# Single-residue edits to a nanobody against a HEAT repeat protein

The target was a HEAT repeat domain-containing protein from Euryarchaeota.

Target sequence, possibly one domain of the protein: MKKKRSEMDEVTLILWDLKCDDWTVRQNAVSRIGRITDSAVLADLISRIHSEKWYVREMVAAGIRSITDSGLSEPLKAGLTATDACIRNACARALGIMRCRTAEDLLKRAAEDPDSRVSRTARTSLELIHNGGPR

Starting nanobody, numbered sequentially along the chain: QVQLQESGGGLVQAGGSLRLSCAASGSISDFAIMGWYRQAPGKLRELVAAIFDSGAADYADSVKGRFTISRDNAKNTVYLQMNSLKAEDTAVYYCNAWSVIRGIGSNYWGQGTQVTVSS

This is the structural model for those sequences.
Amino acid sequence: MKKKRSEMDEVTLILWDLKCDDWTVRQNAVSRIGRITDSAVLADLISRIHSEKWYVREMVAAGIRSITDSGLSEPLKAGLTATDACIRNACARALGIMRCRTAEDLLKRAAEDPDSRVSRTARTSLELIHNGGPR
Amino acid sequence: QVQLQESGGGLVQAGGSLRLSCAASGSISDFAIMGWYRQAPGKLRELVAAIFDSGAADYADSVKGRFTISRDNAKNTVYLQMNSLKAEDTAVYYCNAWSVIRGIGSNYWGQGTQVTVSS
């Protein structure tokens, strides 16, 4: 028998909803990713995404790149070495938008990423970190 | 904040083709997904095609093989190439753009463009 929705952990529920035929349900799940406040939940999501189908990975990346909570910087830094380029790209973008200075060395490595989108995003995020501070 | 401007609708005979365009302008330019929906009189609005900023696309079963969605991220413009048009494709077509900012998803809609397929 299929596992009931009420018995799923948060990451499993997000991934389940992203596979729904209903586009609104998928969109709501992406928004929930952007509102994650627990570092362990985000780390778990990133660790589990590689086994998912391409469209699930793209939708997770869309949610991750909308994160601005600096309390999530550690799982985002770990995501800079994820297998999937869309995940690396989303993490690099989020770290730049939140001006995470402690990610600078990791973003310098990401600026040499073999995926050209990731390398461009990492360079932009480094510029934001250096030039977007308080004036 | 965001304005979506559709163009390319009109009257066409069955078997013909149309190309729809939709340009987004305003303060938001980073859309995770752009797409097209349609609504025939007395029916619910339905998804036709959606495309991610990566270029990856998804289609309604009724249009697969006949319609192609594409986007130009530099111009914030999405296109729908509609081939082998059928009477059943007659509807108002709406451009949609979806942004996610700080975990808040927002849908933006155009005013719609009429597509009429005559036999």

All structures and binding effects described here were computed, and none was measured.

## 1. G to R at position 103

The first candidate changed G to R at position 103, in CDR3 of the binder. In the starting design, which served as the incumbent, the backbone of G103 formed hydrogen bonds with target R35 and S66.

The candidate was predicted to bind much more weakly and was dropped. It could not be placed reliably on the target, so its contacts were unknown. Glycine allows a close approach and unusual backbone angles, and the loop may have depended on either. A positive charge beside target R35 could have added to the cost.

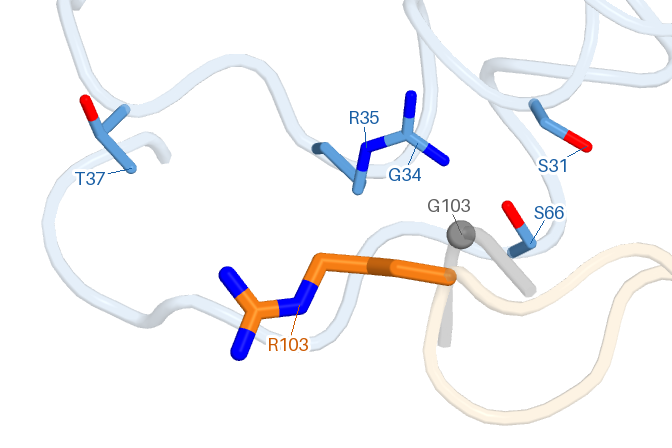
G to R at position 103 near target S31, G34, R35 and S66, with the old side chain in gray, the new one in orange and target residues in blue. Only one of the repeated predictions is pictured each time, with dashes for its possible hydrogen bonds; some don't hold up in repeat predictions, and the text doesn't count them.

## 2. W to S at position 98

Binder W98, in CDR3, lay against Q27 and V30 on a target helix. This candidate replaced W with S at position 98.

Predicted binding was far weaker, and the incumbent stayed. The model gave no dependable arrangement of the complex. Serine is small and polar, so it probably could not supply the nonpolar surface with which the ring had covered target V30 and the side chain of Q27.

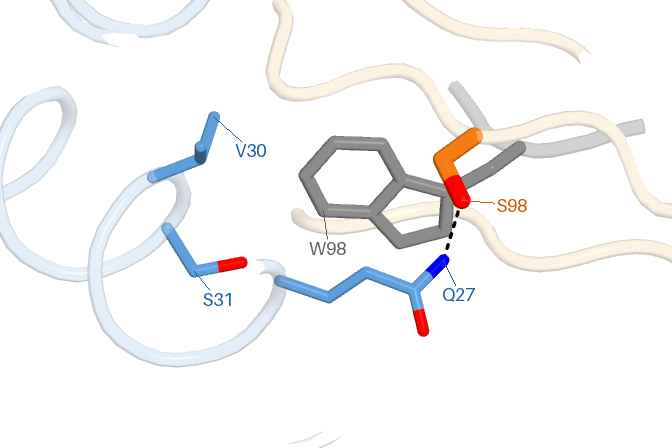
W to S at position 98, shown with target Q27, V30 and S31.

## 3. D to W at position 30

The edit was D to W at position 30, in CDR1, where the binder's aspartate formed salt bridges with target R65 and R93.

The candidate was predicted to bind about as tightly as the incumbent and was not adopted. W30 rested against target R65, while the salt bridges at this position disappeared, as did the one between binder D53 and R65. An aromatic ring can lie favorably along an arginine, which may have offset the loss. Alternatively, the charge pairs may have contributed little to begin with.

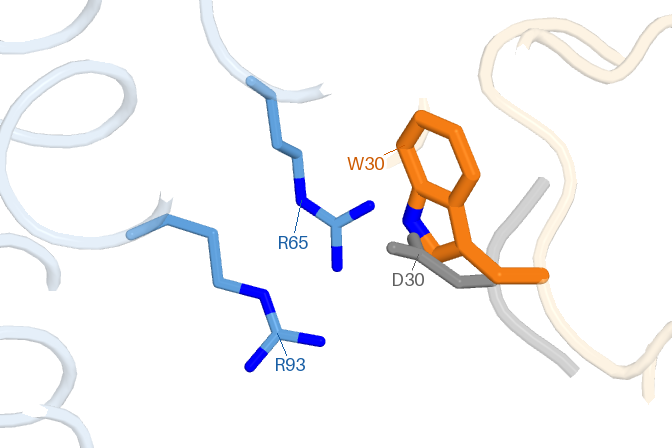
D to W at position 30, shown with target R65 and R93.

## 4. G to L at position 103

This candidate carried G to L at position 103, the CDR3 residue whose backbone was hydrogen-bonded to target R35 and S66.

It was predicted to bind much more weakly than the incumbent and was discarded. No trustworthy binding geometry emerged. Because leucine is uncharged, repulsion from target R35 could not explain this result, which pointed instead to added bulk or reduced backbone freedom.

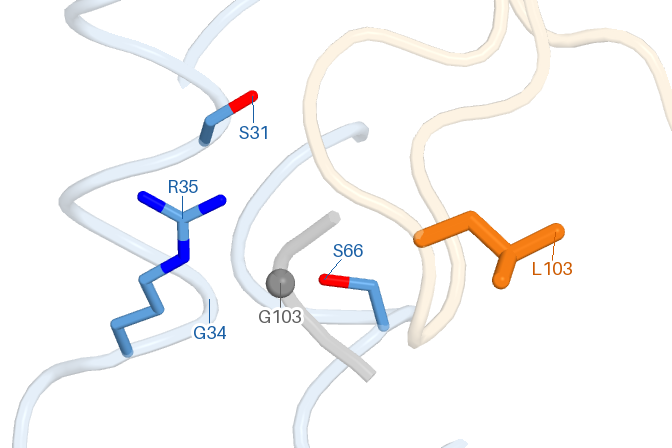
G to L at position 103, with the variant laid onto the earlier design's pose beside target S31, G34, R35 and S66.

## 5. G to F at position 103

The edit G to F at position 103 put an aromatic ring on the binder residue that met target R35 and S66 through its backbone.

Much weaker binding was predicted, leaving the incumbent in place. The position of this candidate on the target was also uncertain. Any benefit from a ring near target R35 apparently failed to make up for the loss of glycine.

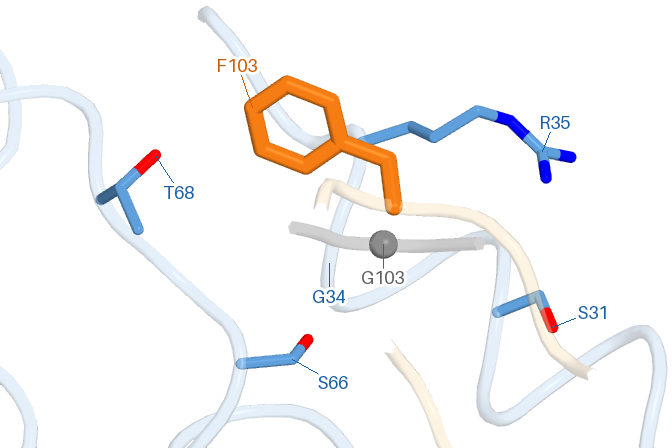
G to F at position 103, shown with target S31, G34, R35, S66 and T68.

## 6. W to F at position 98

Here the binder was changed from W to F at position 98, exchanging the indole that contacted target Q27 and V30 for a smaller ring.

This candidate was predicted to bind more tightly and became the incumbent. F98 kept contact with both target residues, while binder R102 lost its contact with target T68. The contacts did not readily explain the gain. A compact, wholly nonpolar ring may have fitted the helix surface better while preserving the coverage that serine lacked.

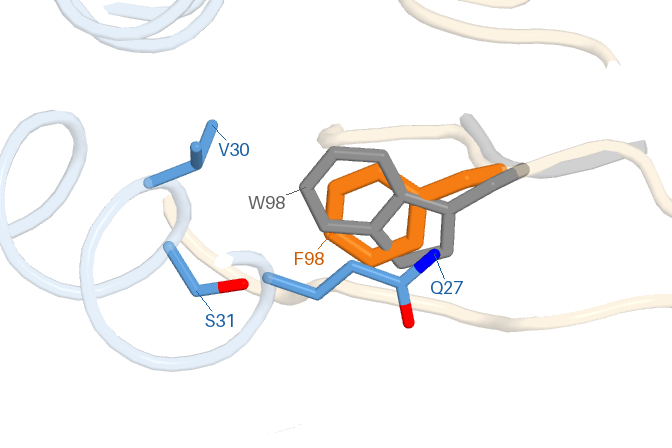
W to F at position 98, shown with target Q27, V30 and S31.

## 7. D to Y at position 58

On the incumbent carrying F98, the next edit was D to Y at position 58, in CDR2. Binder D58 formed a salt bridge with target R26 and touched target W54.

The candidate was predicted to bind much more tightly, and the edit was carried forward together with F98. Y58 nestled among target W23, W54 and Y55 and formed a hydrogen bond with R26. Elsewhere, binder V100 gained contact with target S31. Tyrosine probably suited this site because its ring could bury aromatic surface while its hydroxyl offered the arginine a polar partner. That combination appeared to outweigh the lost salt bridge.

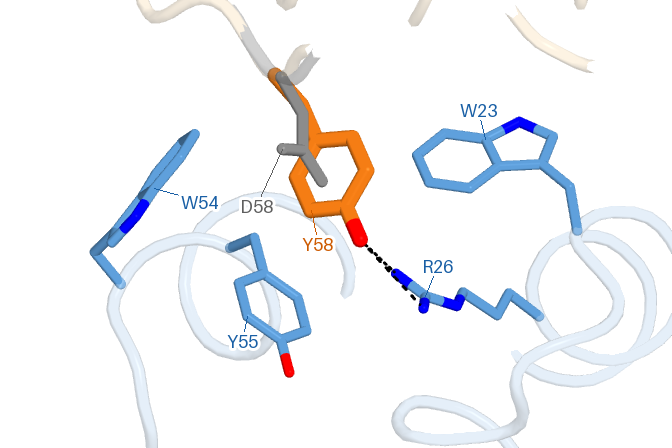
D to Y at position 58, shown with target W23, R26, W54 and Y55.

## 8. F to H at position 98

This candidate changed F to H at position 98, where the incumbent's phenyl ring sat against target Q27 and V30.

It was predicted to bind more weakly, so F98 was retained. H98 touched target Q27 and formed a hydrogen bond with its backbone but no longer reached V30. Binder S29 gained a backbone hydrogen bond to target R65, binder I33 met target A62, and binder D30 lost its salt bridge with R65. Together with the serine and phenylalanine results, this suggested that nonpolar contact with target V30 was worth more than an added hydrogen bond.

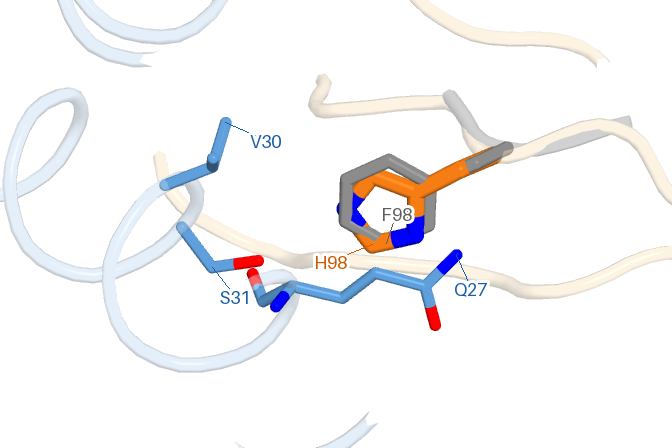
F to H at position 98, shown with target Q27, V30 and S31.

## 9. I to G at position 104

Binder I104, in CDR3, only grazed target S31. The edit I to G at position 104 removed its side chain.

Predicted binding was essentially unchanged, and the incumbent was kept. G104 made marginal contact with target S31 and R35. Binder S29 gained a backbone hydrogen bond to target R65, binder I33 contacted target A62, and binder Y37 formed a hydrogen bond with target Q27. The salt bridge from binder D30 to R65 and the backbone hydrogen bond from binder G103 to R35 were lost. The isoleucine side chain seemed to contribute little, and the other shifts may have balanced out.

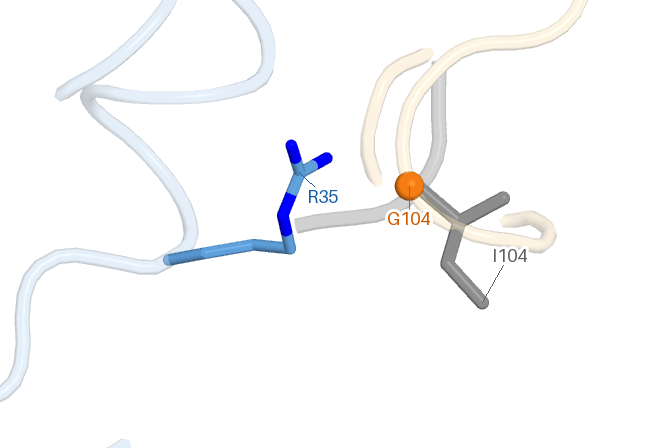
I to G at position 104, shown with target R35.

## 10. N to L at position 107

The edit was N to L at position 107, in CDR3. The binder's asparagine formed a hydrogen bond with target Q27.

The candidate was predicted to bind far more weakly and was set aside. L107 hardly reached Q27. Also lost were the contact of binder A32 with target A62 and the hydrogen bonds from binder Y37 to target W23 and from binder Y58 to target R26. Leucine is similar in size to asparagine but has no side-chain donor or acceptor. The amide pairing with Q27 may therefore have helped hold the wider interface in register.

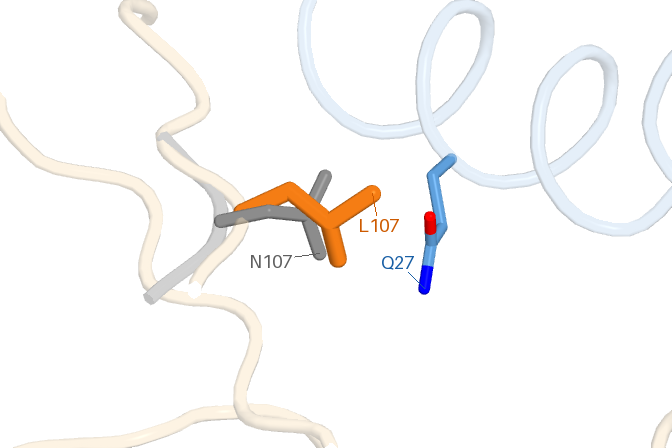
N to L at position 107, shown with target Q27.

## 11. A to Q at position 32

In CDR1, binder A32 lay against target A62. This candidate introduced A to Q at position 32.

No appreciable change in binding was predicted, and alanine stayed. Q32 maintained the contact with A62 and added no hydrogen bond. The site apparently had room for a longer side chain but offered its amide no useful partner.

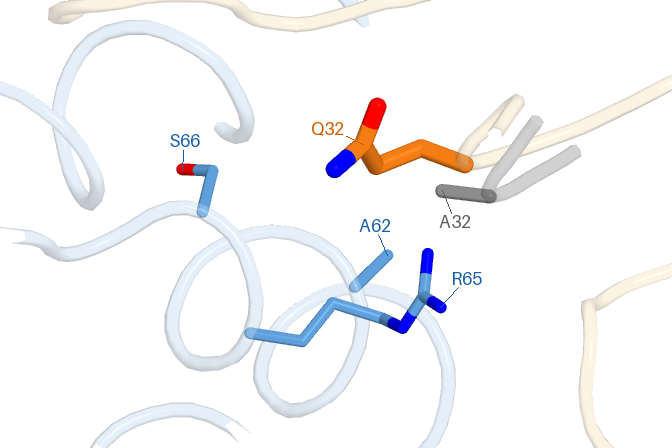
A to Q at position 32, shown with target A62, R65 and S66.

## 12. F to Q at position 31

The neighboring CDR1 edit was F to Q at position 31. Binder F31 had only slight contact with target R65.

The candidate and the incumbent were predicted to bind about equally, so the edit was not kept. Q31 formed hydrogen bonds with R65 through both side chain and backbone, and binder R102 gained a main-chain hydrogen bond with target S66. However, binder D30 lost its salt bridges with target R65 and R93, and binder A32 lost contact with target A62. One set of polar interactions seemed to have replaced another of similar value.

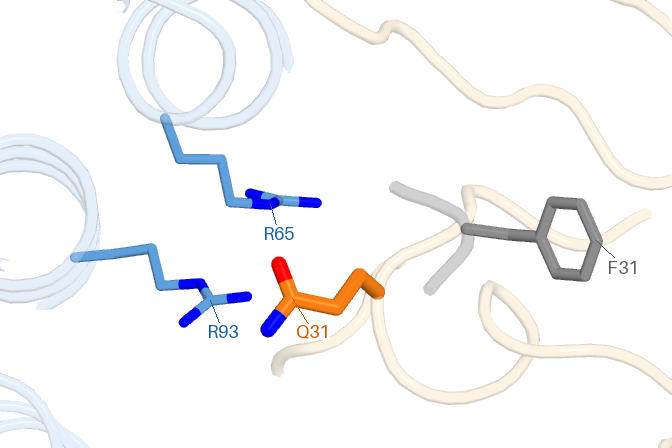
F to Q at position 31, shown with target R65 and R93.

## 13. V to Y at position 100

This candidate changed V to Y at position 100, in CDR3, where the binder's valine contacted target S31 and S66.

Binding was predicted to be much weaker, and the incumbent stood. Y100 nevertheless made extensive contacts. It formed hydrogen bonds with the backbone of target S31, G34 and R35, lay against S31, G34 and S66, and bonded to S66 through its own backbone. Meanwhile, the hydrogen bond from binder Y58 to target R26 and the backbone hydrogen bond from binder G105 to target S31 disappeared. The larger side chain may have wedged the binder out of its preferred position, at a cost greater than the local gains.

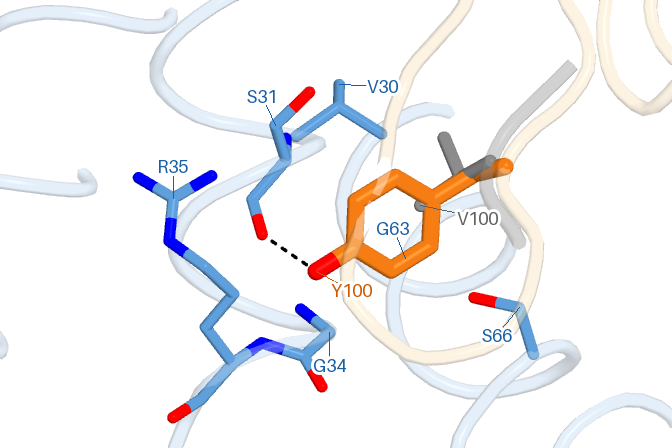
V to Y at position 100, shown with target S31, G34, R35 and S66.

## 14. G to W at position 103

The edit was G to W at position 103. In the incumbent, now carrying Y58 and F98, this CDR3 glycine formed a backbone hydrogen bond with target R35.

The candidate was predicted to bind more weakly and was not retained. W103 leaned against target G34 and R35 without the backbone hydrogen bond, and binder I33 gained contact with target A62. The penalty was milder than for R, L or F, although those edits had been made on a different incumbent. A large side chain could thus be accommodated in the model, but apparently at the expense of the backbone arrangement that glycine allowed.

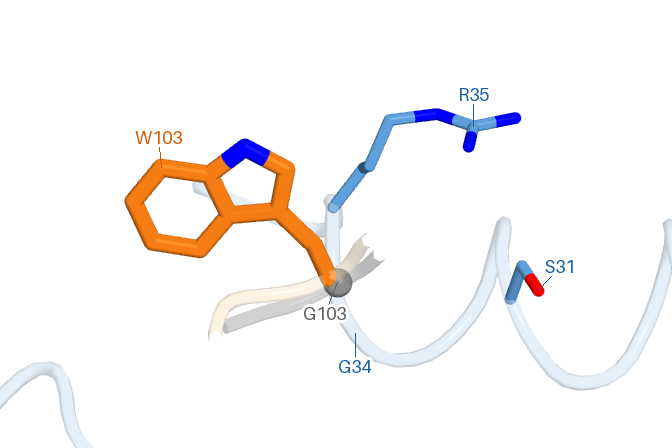
G to W at position 103, shown with target S31, G34 and R35.

## 15. A to M at position 57

Binder A57, in CDR2, brushed target W54. This candidate replaced A with M at position 57.

Weaker binding was predicted, and the incumbent was unchanged. M57 still made only glancing contact with W54. Binder A32 and A50 lost their respective contacts with target A62 and W23, and binder Y58 lost its hydrogen bond to target R26. The longer side chain gained little surface and may have disturbed the seating of its neighbor Y58.

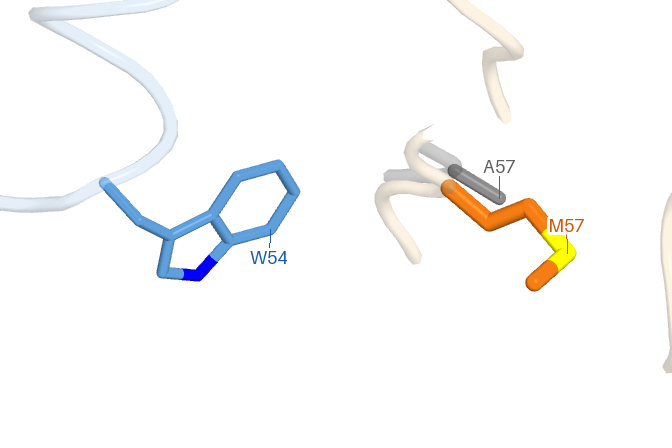
A to M at position 57, shown with target W54.

## Final design

The best design was candidate 7, which combined W to F at position 98 with D to Y at position 58. It was predicted to bind much more tightly than the starting nanobody, and its interface was modelled with confidence.

Final sequence: QVQLQESGGGLVQAGGSLRLSCAASGSISDFAIMGWYRQAPGKLRELVAAIFDSGAAYYADSVKGRFTISRDNAKNTVYLQMNSLKAEDTAVYYCNAFSVIRGIGSNYWGQGTQVTVSS

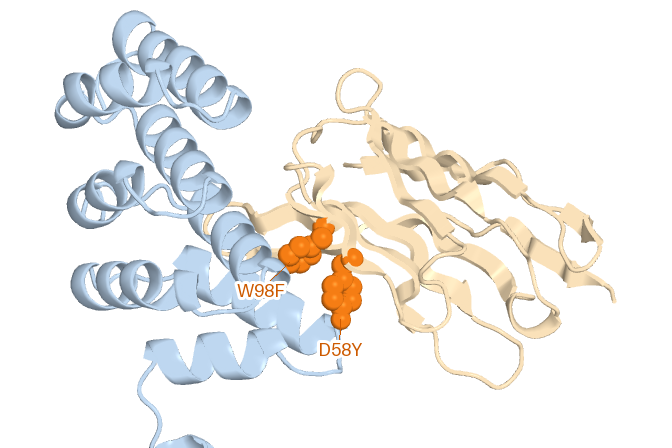
The whole final complex, with the target in pale blue, the binder in pale orange and the side chains that differ from the start, Y58 and F98, as orange spheres.

## What the predictions favored at this target

The predictions favored aromatic and nonpolar coverage of the target's helical face. Tyrosine at binder position 58 gave the largest gain, meeting target W23, W54 and Y55 while hydrogen-bonding to R26. Binder L47, A50, F52 and A56 also covered the patch around W23 and W54, although they were not varied. At position 98, phenylalanine over target Q27 and V30 was preferred to tryptophan, and both were preferable to the polar replacements tried on them.

Elsewhere in CDR3, the predictions favored a compact valine at position 100, glycine at 103 for backbone contact with target R35, and asparagine at 107 to pair with target Q27. Binder positions 30, 31, 32 and 104 each tolerated the edit tried, and the salt bridges to target R65 and R93 appeared replaceable.

The changes to avoid were added bulk at binder positions 57, 100 and 103, polar side chains at 98, and loss of hydrogen bonding at 107. New local contacts did not by themselves improve predicted binding when established ones were lost elsewhere.